# Design review: a minibinder against bacterial hemerythrin

Target, a bacterial hemerythrin: MAYIDWNESYSVGVKTMDDQHKKLIGMINQLHDAMKEGKGSSEIGSVLSGLSDYTKYHFTAEEKLLKENNYPMLLIQENRHKEFITKLDEFQKDVSSKNLAISLKVRDFLRDWLINHISGEDKKYMKYLNDKGIN

Starting binder, 82 residues: SNDEFLMILLQLFIMMFMMMSSPRAVFGPPDPGPTERDFDSMERTLRRLIRENGGDEDARELLELVREMRRFYRRMRRYYNQ

The two are predicted to dock like this:
């Protein structure tokens, strides 16, 4: 039983993106299992390093796809990808070294991201539901 | 301990990444029951750390973040399962 099982409803209709999402899900499941089993920071760091490398590859491929299709918000997406990658690299170093100061910076990033994401996602989903007559 | 605090931070970071990268995988059917159990475990651990360390302000702030993340997760689950 995996943390996340692939479901065909997750498909975005683009095979290369679907394949990359499946790979990411697999790596996330591996990381989740290592965390739940109480693995040490060396093992967690190794899995996180692999996830970080694949995330960079995935973001590059996604940005290329969006550029090829003239996605109007591409620059904003690219900037968010860069910010996330920077924090992921910092967090990877923190886990390996148990550096508390970097952990507090990651906590602040998570809080800010969650607040901004909730505001953005709530507005998108509120509009979507209202457009369907759901209030 | 610092190890437990760091592991909870890591878990929240991974959950955030998954929500951004694969929202249907995180929020869609079938029910990913492990996510609720993960929130329960994180909250239980943080409550214990707060008790043991005389009201650690960082642990209290992280507990509030975990609760905010759980509320967000439940809202998105409701949306994706309608």
């Amino acid at each position: 039983m995996a943390y996340i099982d692939w479901n065909e409803s997750y498909s975005v209709g683009v095979k290369t993106m679907d394949d990359q999402h499946k790979k990411l899900i697999g790596m996330i499941n591996q990381l989740h299992d290592a965390m739940k089993e109480g693995k040490g920071s060396s093992e967690i760091g190794s899995v996180l390093s692999g996830l970080s490398d694949y995330t960079k590859y995935h973001f590059t491929a996604e940005e290329k796809l969006l550029k090829e299709n003239n996605y109007p918000m591409l620059l904003i997406q690219e900037n968010r990808h860069k910010e996330f990658i920077t924090k992921l690299d910092e967090f990877q170093k923190d886990v390996s070294s148990k550096n508390l100061a970097i952990s507090l910076k990651v906590r602040d990033f998570l809080r800010d991201w969650l607040i901004n994401h909730i505001s953005g996602e709530d507005k998108k989903y509120m509009k979507y539901l209202n457009d369907k007559g759901i209030n | 301990s610092n190890d437990e605090f760091l592991m909870i931070l890591l878990q929240l970071f991974i959950m955030m990444f998954m929500m951004m990268s694969s929202p249907r995988a995180v929020f869609g059917p079938p029910d990913p029951g492990p996510t609720e159990r993960d929130f329960d475990s994180m909250e239980r651990t943080l409550r214990r750390l707060i008790r043991e360390n005389g009201g650690d302000e960082d642990a209290r702030e992280l507990l509030e973040l975990v609760r905010e993340m759980r509320r967000f997760y439940r809202r998105m689950r409701r949306y994706y399962n309608q």

The site was largely helical and hydrophobic. The binder's first helix lay against target residues including Ile28, Leu31, Phe84, Phe91 and Leu110, its middle segment met the target's N-terminal region, and its fourth helix ran past the target's Arg107 and Arg111. All structures and binding outcomes here were computed, and none was measured. Each design added mutations to the running best, initially the starting binder, and was compared with it.

## The loop after helix 1 and the hydrophobic face

Ser22Phe with Arg24Gly gave a predicted gain. The binder's Ser22 had only grazed target His21, whereas phenylalanine packed against both His21 and Ile25, plausibly covering nonpolar surface beyond serine's reach. Gly24 gave up the arginine's contact with target Tyr10. Their separate effects were unknown, and both entered the running best.

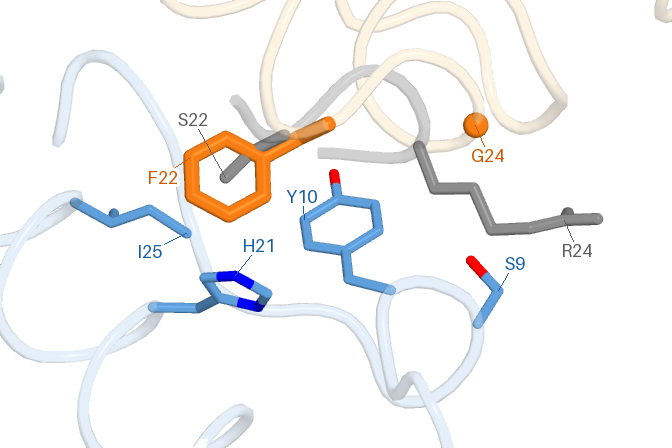
Ser22Phe and Arg24Gly near target Tyr10, His21 and Ile25, with old side chains gray, new ones orange and target residues blue. In every panel, a dashed line is a polar contact in that particular model; the discussion ignores those that don't recur across predictions.

Leu9Phe with Leu65Gln was predicted to bind far worse. The binder's Leu9 had rested on target Phe91, Ser103 and Arg107, and its Leu65 on target Arg107, Leu110 and Arg111. The mutant could not be placed reliably, so crowding by the ring and added polarity from glutamine both remained possible causes.

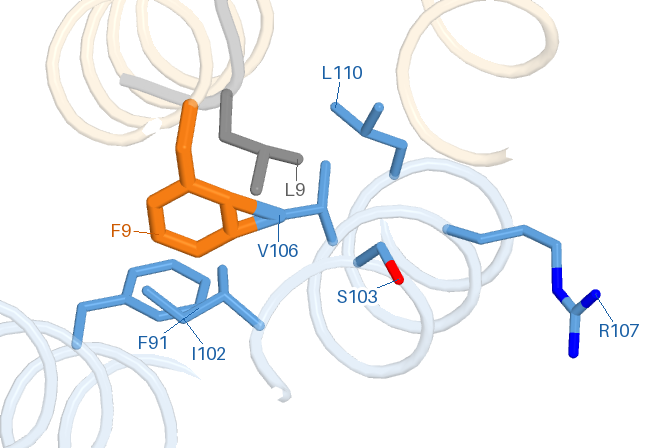
Leu9Phe among target Phe91, Ser103, Val106 and Arg107.

Phe13Arg with Met18Leu brought a large predicted loss, again with no trustworthy model of the complex. The binder's Phe13 had sat among target Phe84, Lys87, Leu88 and Phe91, and its Met18 against target Ile4 and Ile28. Burying a charge in that mostly nonpolar patch seemed the likelier problem.

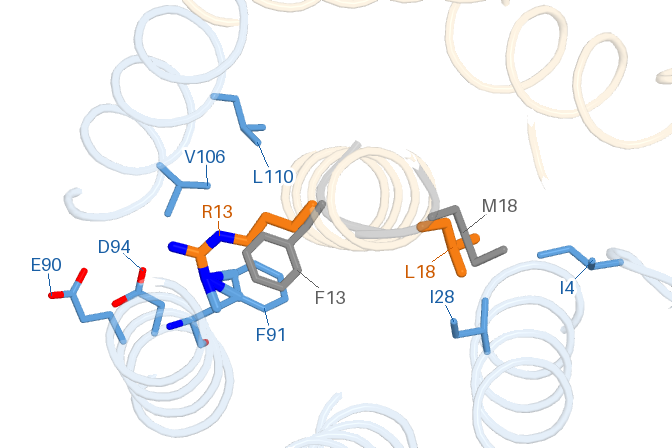
Phe13Arg and Met18Leu with target Ile4, Ile28, Phe91 and Leu110.

For Phe22Ser with Leu65Asp, predicted affinity was lower. Restoring serine removed the packing on target Ile25. The binder's Asp65 formed a salt bridge with target Arg111 but lost leucine's contacts with target Arg107 and Leu110. The ion pair apparently did not repay the nonpolar contact lost at the two positions.

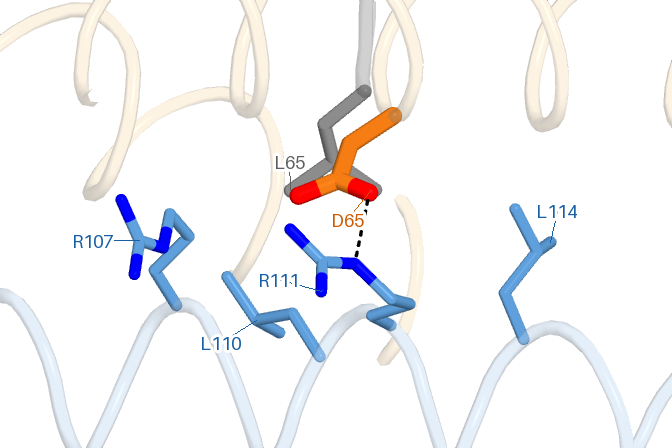
Leu65Asp beside target Arg107, Leu110 and Arg111.

## The start of helix 1 and the target's arginines

Leu6Tyr with Pro32Gly produced a large predicted gain. The binder's Leu6 had touched target Phe91 and Val95. Tyrosine kept both, reached target Asp94 and Lys98, and hydrogen-bonded to the Phe91 backbone, while the binder's Asn2 and Asp3 also engaged Lys98. A ring with a polar tip seemed well suited to this partly polar edge. In the loop, Gly32 brushed target Tyr3, where proline had made no steady contact, and may have contributed. Both mutations were carried forward.

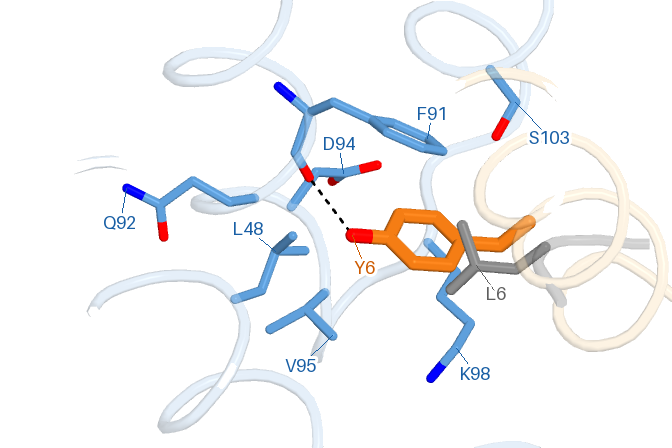
Leu6Tyr with target Phe91, Asp94, Val95 and Lys98.

Leu12Glu with Glu61Asp was predicted to be highly damaging, and no dependable binding mode emerged. The binder's Leu12 had lightly touched target Leu110, and its Glu61 had formed a salt bridge with target Arg107 and a backbone hydrogen bond with Arg111. A new charge beside the hydrophobic face was a more drastic change than shortening an acid.

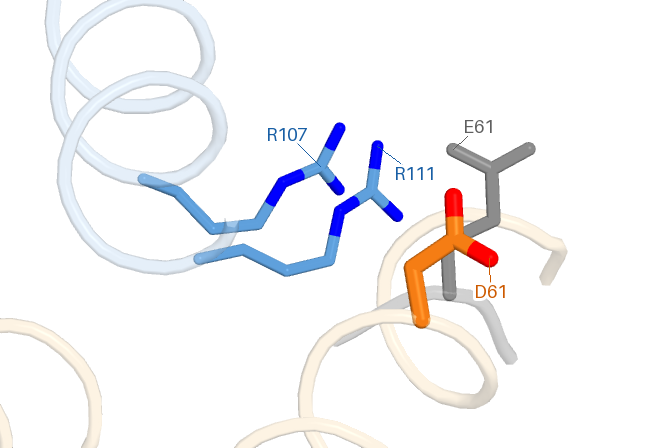
Glu61Asp beside target Arg107 and Arg111.

Asn2Trp with Gln11Leu was expected to hurt badly. The binder's Trp2 packed on target Lys98, Asn99 and Leu100 but lost asparagine's hydrogen bond to the Lys98 backbone, and Leu11 firmed up a faint contact with target Met35. The binder's Asp3 and Tyr6 both left Lys98, suggesting that the added bulk disturbed this end of the helix.

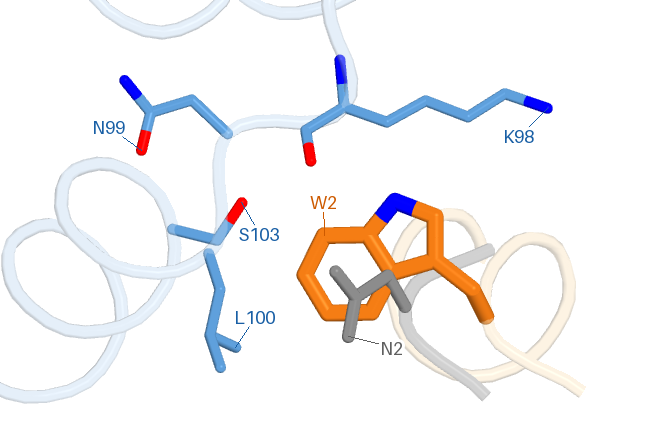
Asn2Trp near target Lys98, Asn99 and Leu100.

Met16Asn with Glu61Asp was predicted to bind worse. The binder's Asn16 retained target Leu110 and Trp113 but lost methionine's reach to Phe84 and Phe109, as might be expected of a short polar group in a greasy pocket. Its Asp61 formed salt bridges with both target Arg107 and Arg111. Since this design still docked, Leu12Glu became the likelier cause of the earlier loss of a binding mode.

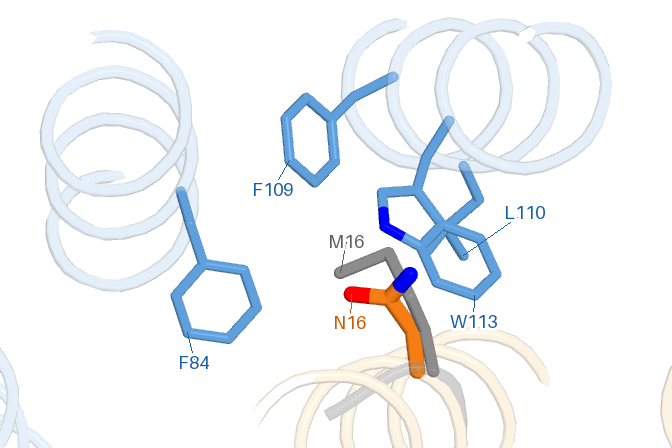
Met16Asn among target Phe84, Phe109, Leu110 and Trp113.

## Both ends of helix 1 and the adjoining loops

Met20Ile with Arg75Lys led to a large predicted loss. The binder's residue 20 still packed on target Trp113, and its residue 75 kept the salt bridge to target Asp122, so the local contacts did not explain the result. Farther away, the binder's Asn2 and Asp3 lost hold of target Lys98.

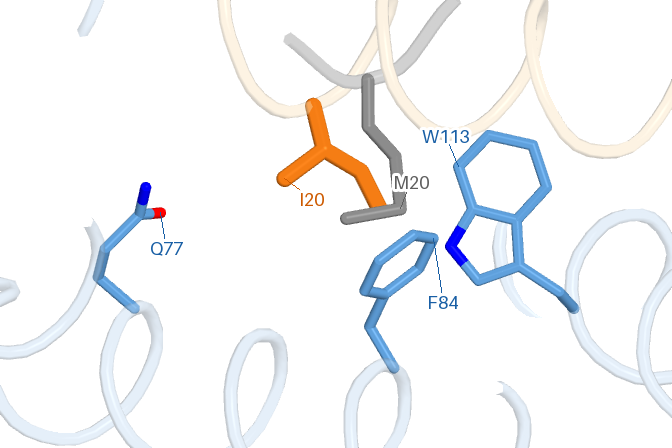
Met20Ile near target Gln77, Phe84 and Trp113.

With Phe5Ala and Tyr6Met, predicted affinity was much lower. The binder's Ala5 lost phenylalanine's contact with target Leu100. Met6 picked up Leu100 and kept target Phe91, Asp94 and Val95, but lacked the Lys98 contact and the hydrogen bond to the Phe91 backbone. Removing both rings probably loosened the helix's grip.

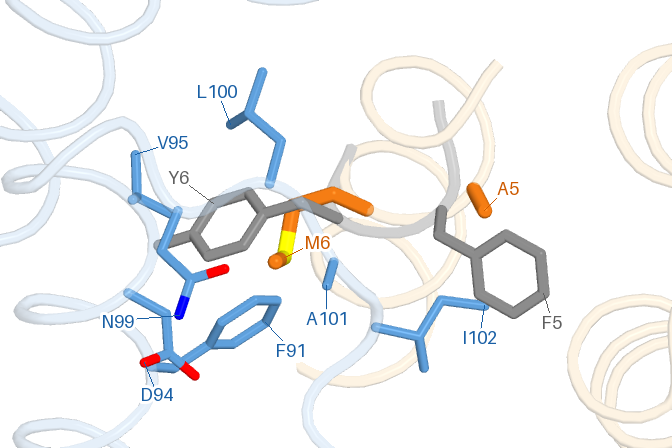
Tyr6Met and Phe5Ala with target Phe91, Asp94, Val95 and Leu100.

Tyr6Glu with Gly32Tyr was also predicted to bind far worse, and the binder's placement became uncertain. Glutamate would have put a negative charge where the ring had packed on target Phe91, Val95 and acidic Asp94. Alternatively, tyrosine may have strained the loop where glycine had just touched target Tyr3.

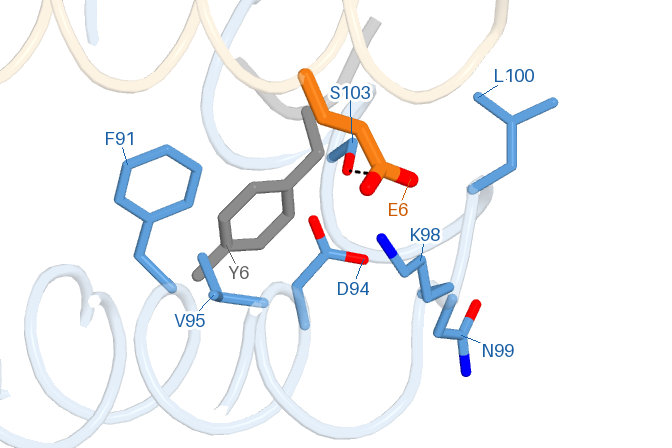
Tyr6Glu near target Phe91, Asp94, Val95 and Lys98.

Met20Tyr with Pro34Lys was predicted to be strongly damaging. Beyond methionine's contact with target Trp113, the binder's Tyr20 reached target Phe59, Arg80, His81 and Ile118 and hydrogen-bonded to His81. Lys34 packed on target Tyr3, which proline had only skimmed. However, the binder's Asn2 and Tyr6 lost their hydrogen bonds to the target backbone, so the new contacts may have come at the cost of the helix's seating.

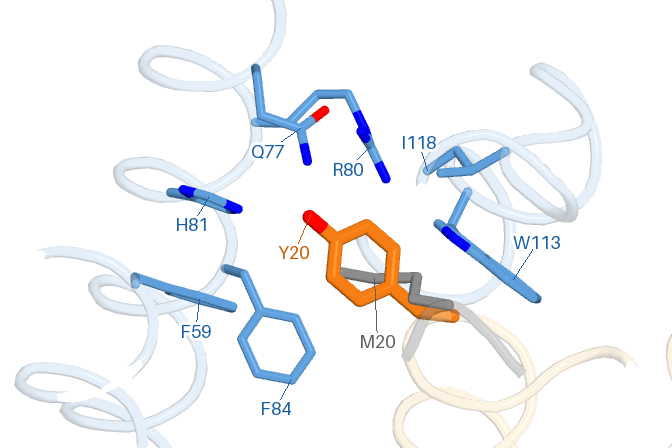
Met20Tyr among target Phe59, Arg80, His81, Trp113 and Ile118.

Tyr6Phe with Gly33Arg gave a predicted loss. Without the hydroxyl, the binder's Phe6 still packed on target Phe91, Val95 and Lys98 but lost the hydrogen bond and the Asp94 contact. Arg33, like glycine, hydrogen-bonded to the backbone of target Tyr3, and it added packing on Tyr3 and Ile4. The missing hydroxyl was a plausible cause, though the loop change could not be excluded.

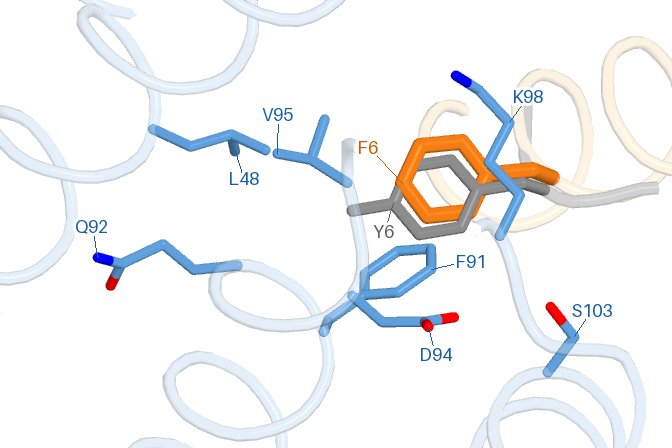
Tyr6Phe beside target Phe91, Asp94, Val95 and Lys98.

## The middle of helix 1 and its neighbors

Phe13Leu with Gly28Ala was predicted to be advantageous. The binder's Leu13 kept target Phe84, Leu88 and Phe109 while releasing Lys87 and Leu110, and Ala28 made a faint new contact with target Tyr10. The binder's Leu10 also gained target Leu31. A smaller hydrophobic residue may have let the helix settle, or alanine may have steadied the loop. The pair joined the running best.

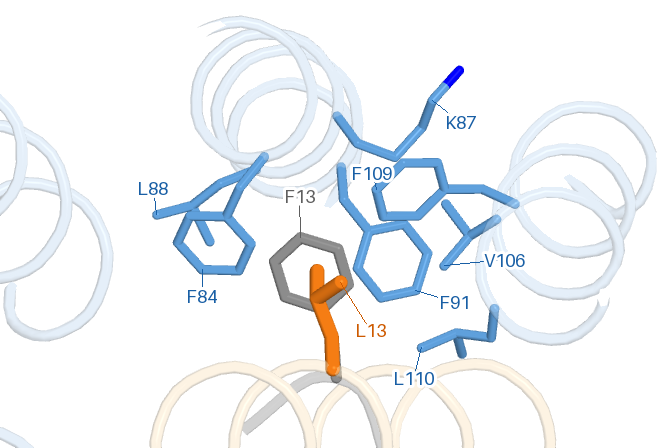
Phe13Leu among target Phe84, Leu88, Phe109 and Leu110.

Phe5Ile with Leu10Phe was expected to hurt severely. The binder's Ile5 kept only a weak touch on target Leu100. Phe10 met the same target residues as leucine had, Leu31, Met35, Leu48 and Phe91, so its bulk found no new partner. The binder's Asn2 and Tyr6 lost their hydrogen bonds to the target backbone, consistent with a displaced helix.

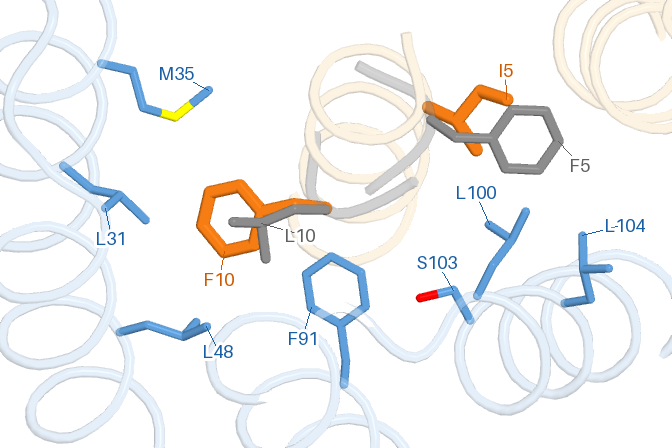
Leu10Phe and Phe5Ile with target Leu31, Met35, Leu48, Phe91 and Leu100.

Tyr6Phe with Pro30Arg had lower predicted affinity. The binder's Phe6 again lacked the bond to the target's Phe91 backbone and the contact with Asp94. Arg30 stayed on target Asn7 but traded proline's packing on Tyr10 for a backbone hydrogen bond. A predicted loss alongside two different partner mutations strengthened the case for the tyrosine hydroxyl, without isolating it.

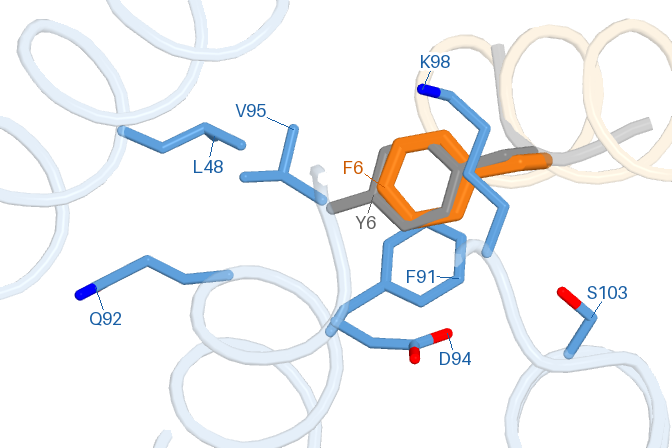
Tyr6Phe with target Phe91, Asp94, Val95 and Lys98.

## The interface as a whole

The best design overall carried Leu6Tyr, Phe13Leu, Ser22Phe, Arg24Gly, Gly28Ala and Pro32Gly. It was predicted to bind far better than the starting binder, and its interface was modelled with confidence.

Final sequence: SNDEFYMILLQLLIMMFMMMSFPGAVFAPPDGGPTERDFDSMERTLRRLIRENGGDEDARELLELVREMRRFYRRMRRYYNQ

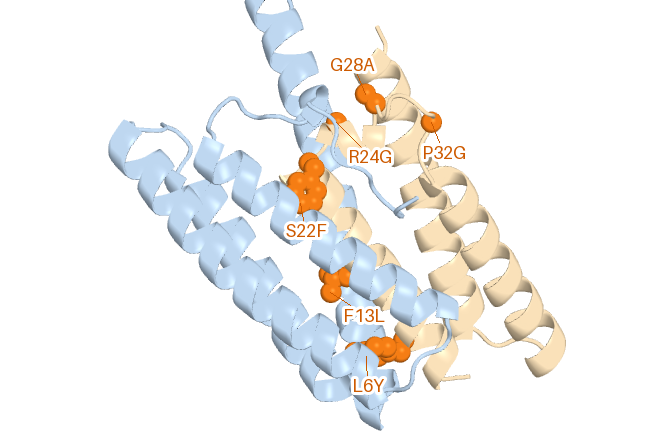
The final complex, with the target pale blue, the binder pale orange and side chains that differ from the start as orange spheres.

Because mutations came in pairs, preferences at individual positions remained inferences. The predictions favored a hydrophobic first helix, with binder Leu9, Leu10, Leu13, Met16 and Phe17 covering the target surface around Leu31, Phe84, Phe91 and Phe109. At one end they favored binder Tyr6 bonded to the target's Phe91 backbone, Asn2 and Asp3 engaging target Lys98, and Phe5 on target Leu100. At the other they favored binder Met20 on target Trp113 and Phe22 on target His21 and Ile25. On the fourth helix, the favored designs kept an acid at position 61 for target Arg107 and a leucine at 65 for target Leu110.

The predictions disfavored designs with charged or polar replacements at binder positions 12, 13, 16 or 65, larger rings at 2, 9, 10 or 20, or substitutes for Phe5 or Tyr6. Above all, they favored keeping the start of helix 1 seated near target Phe91 and Lys98, since added contacts elsewhere repeatedly came with a predicted loss when that anchor loosened.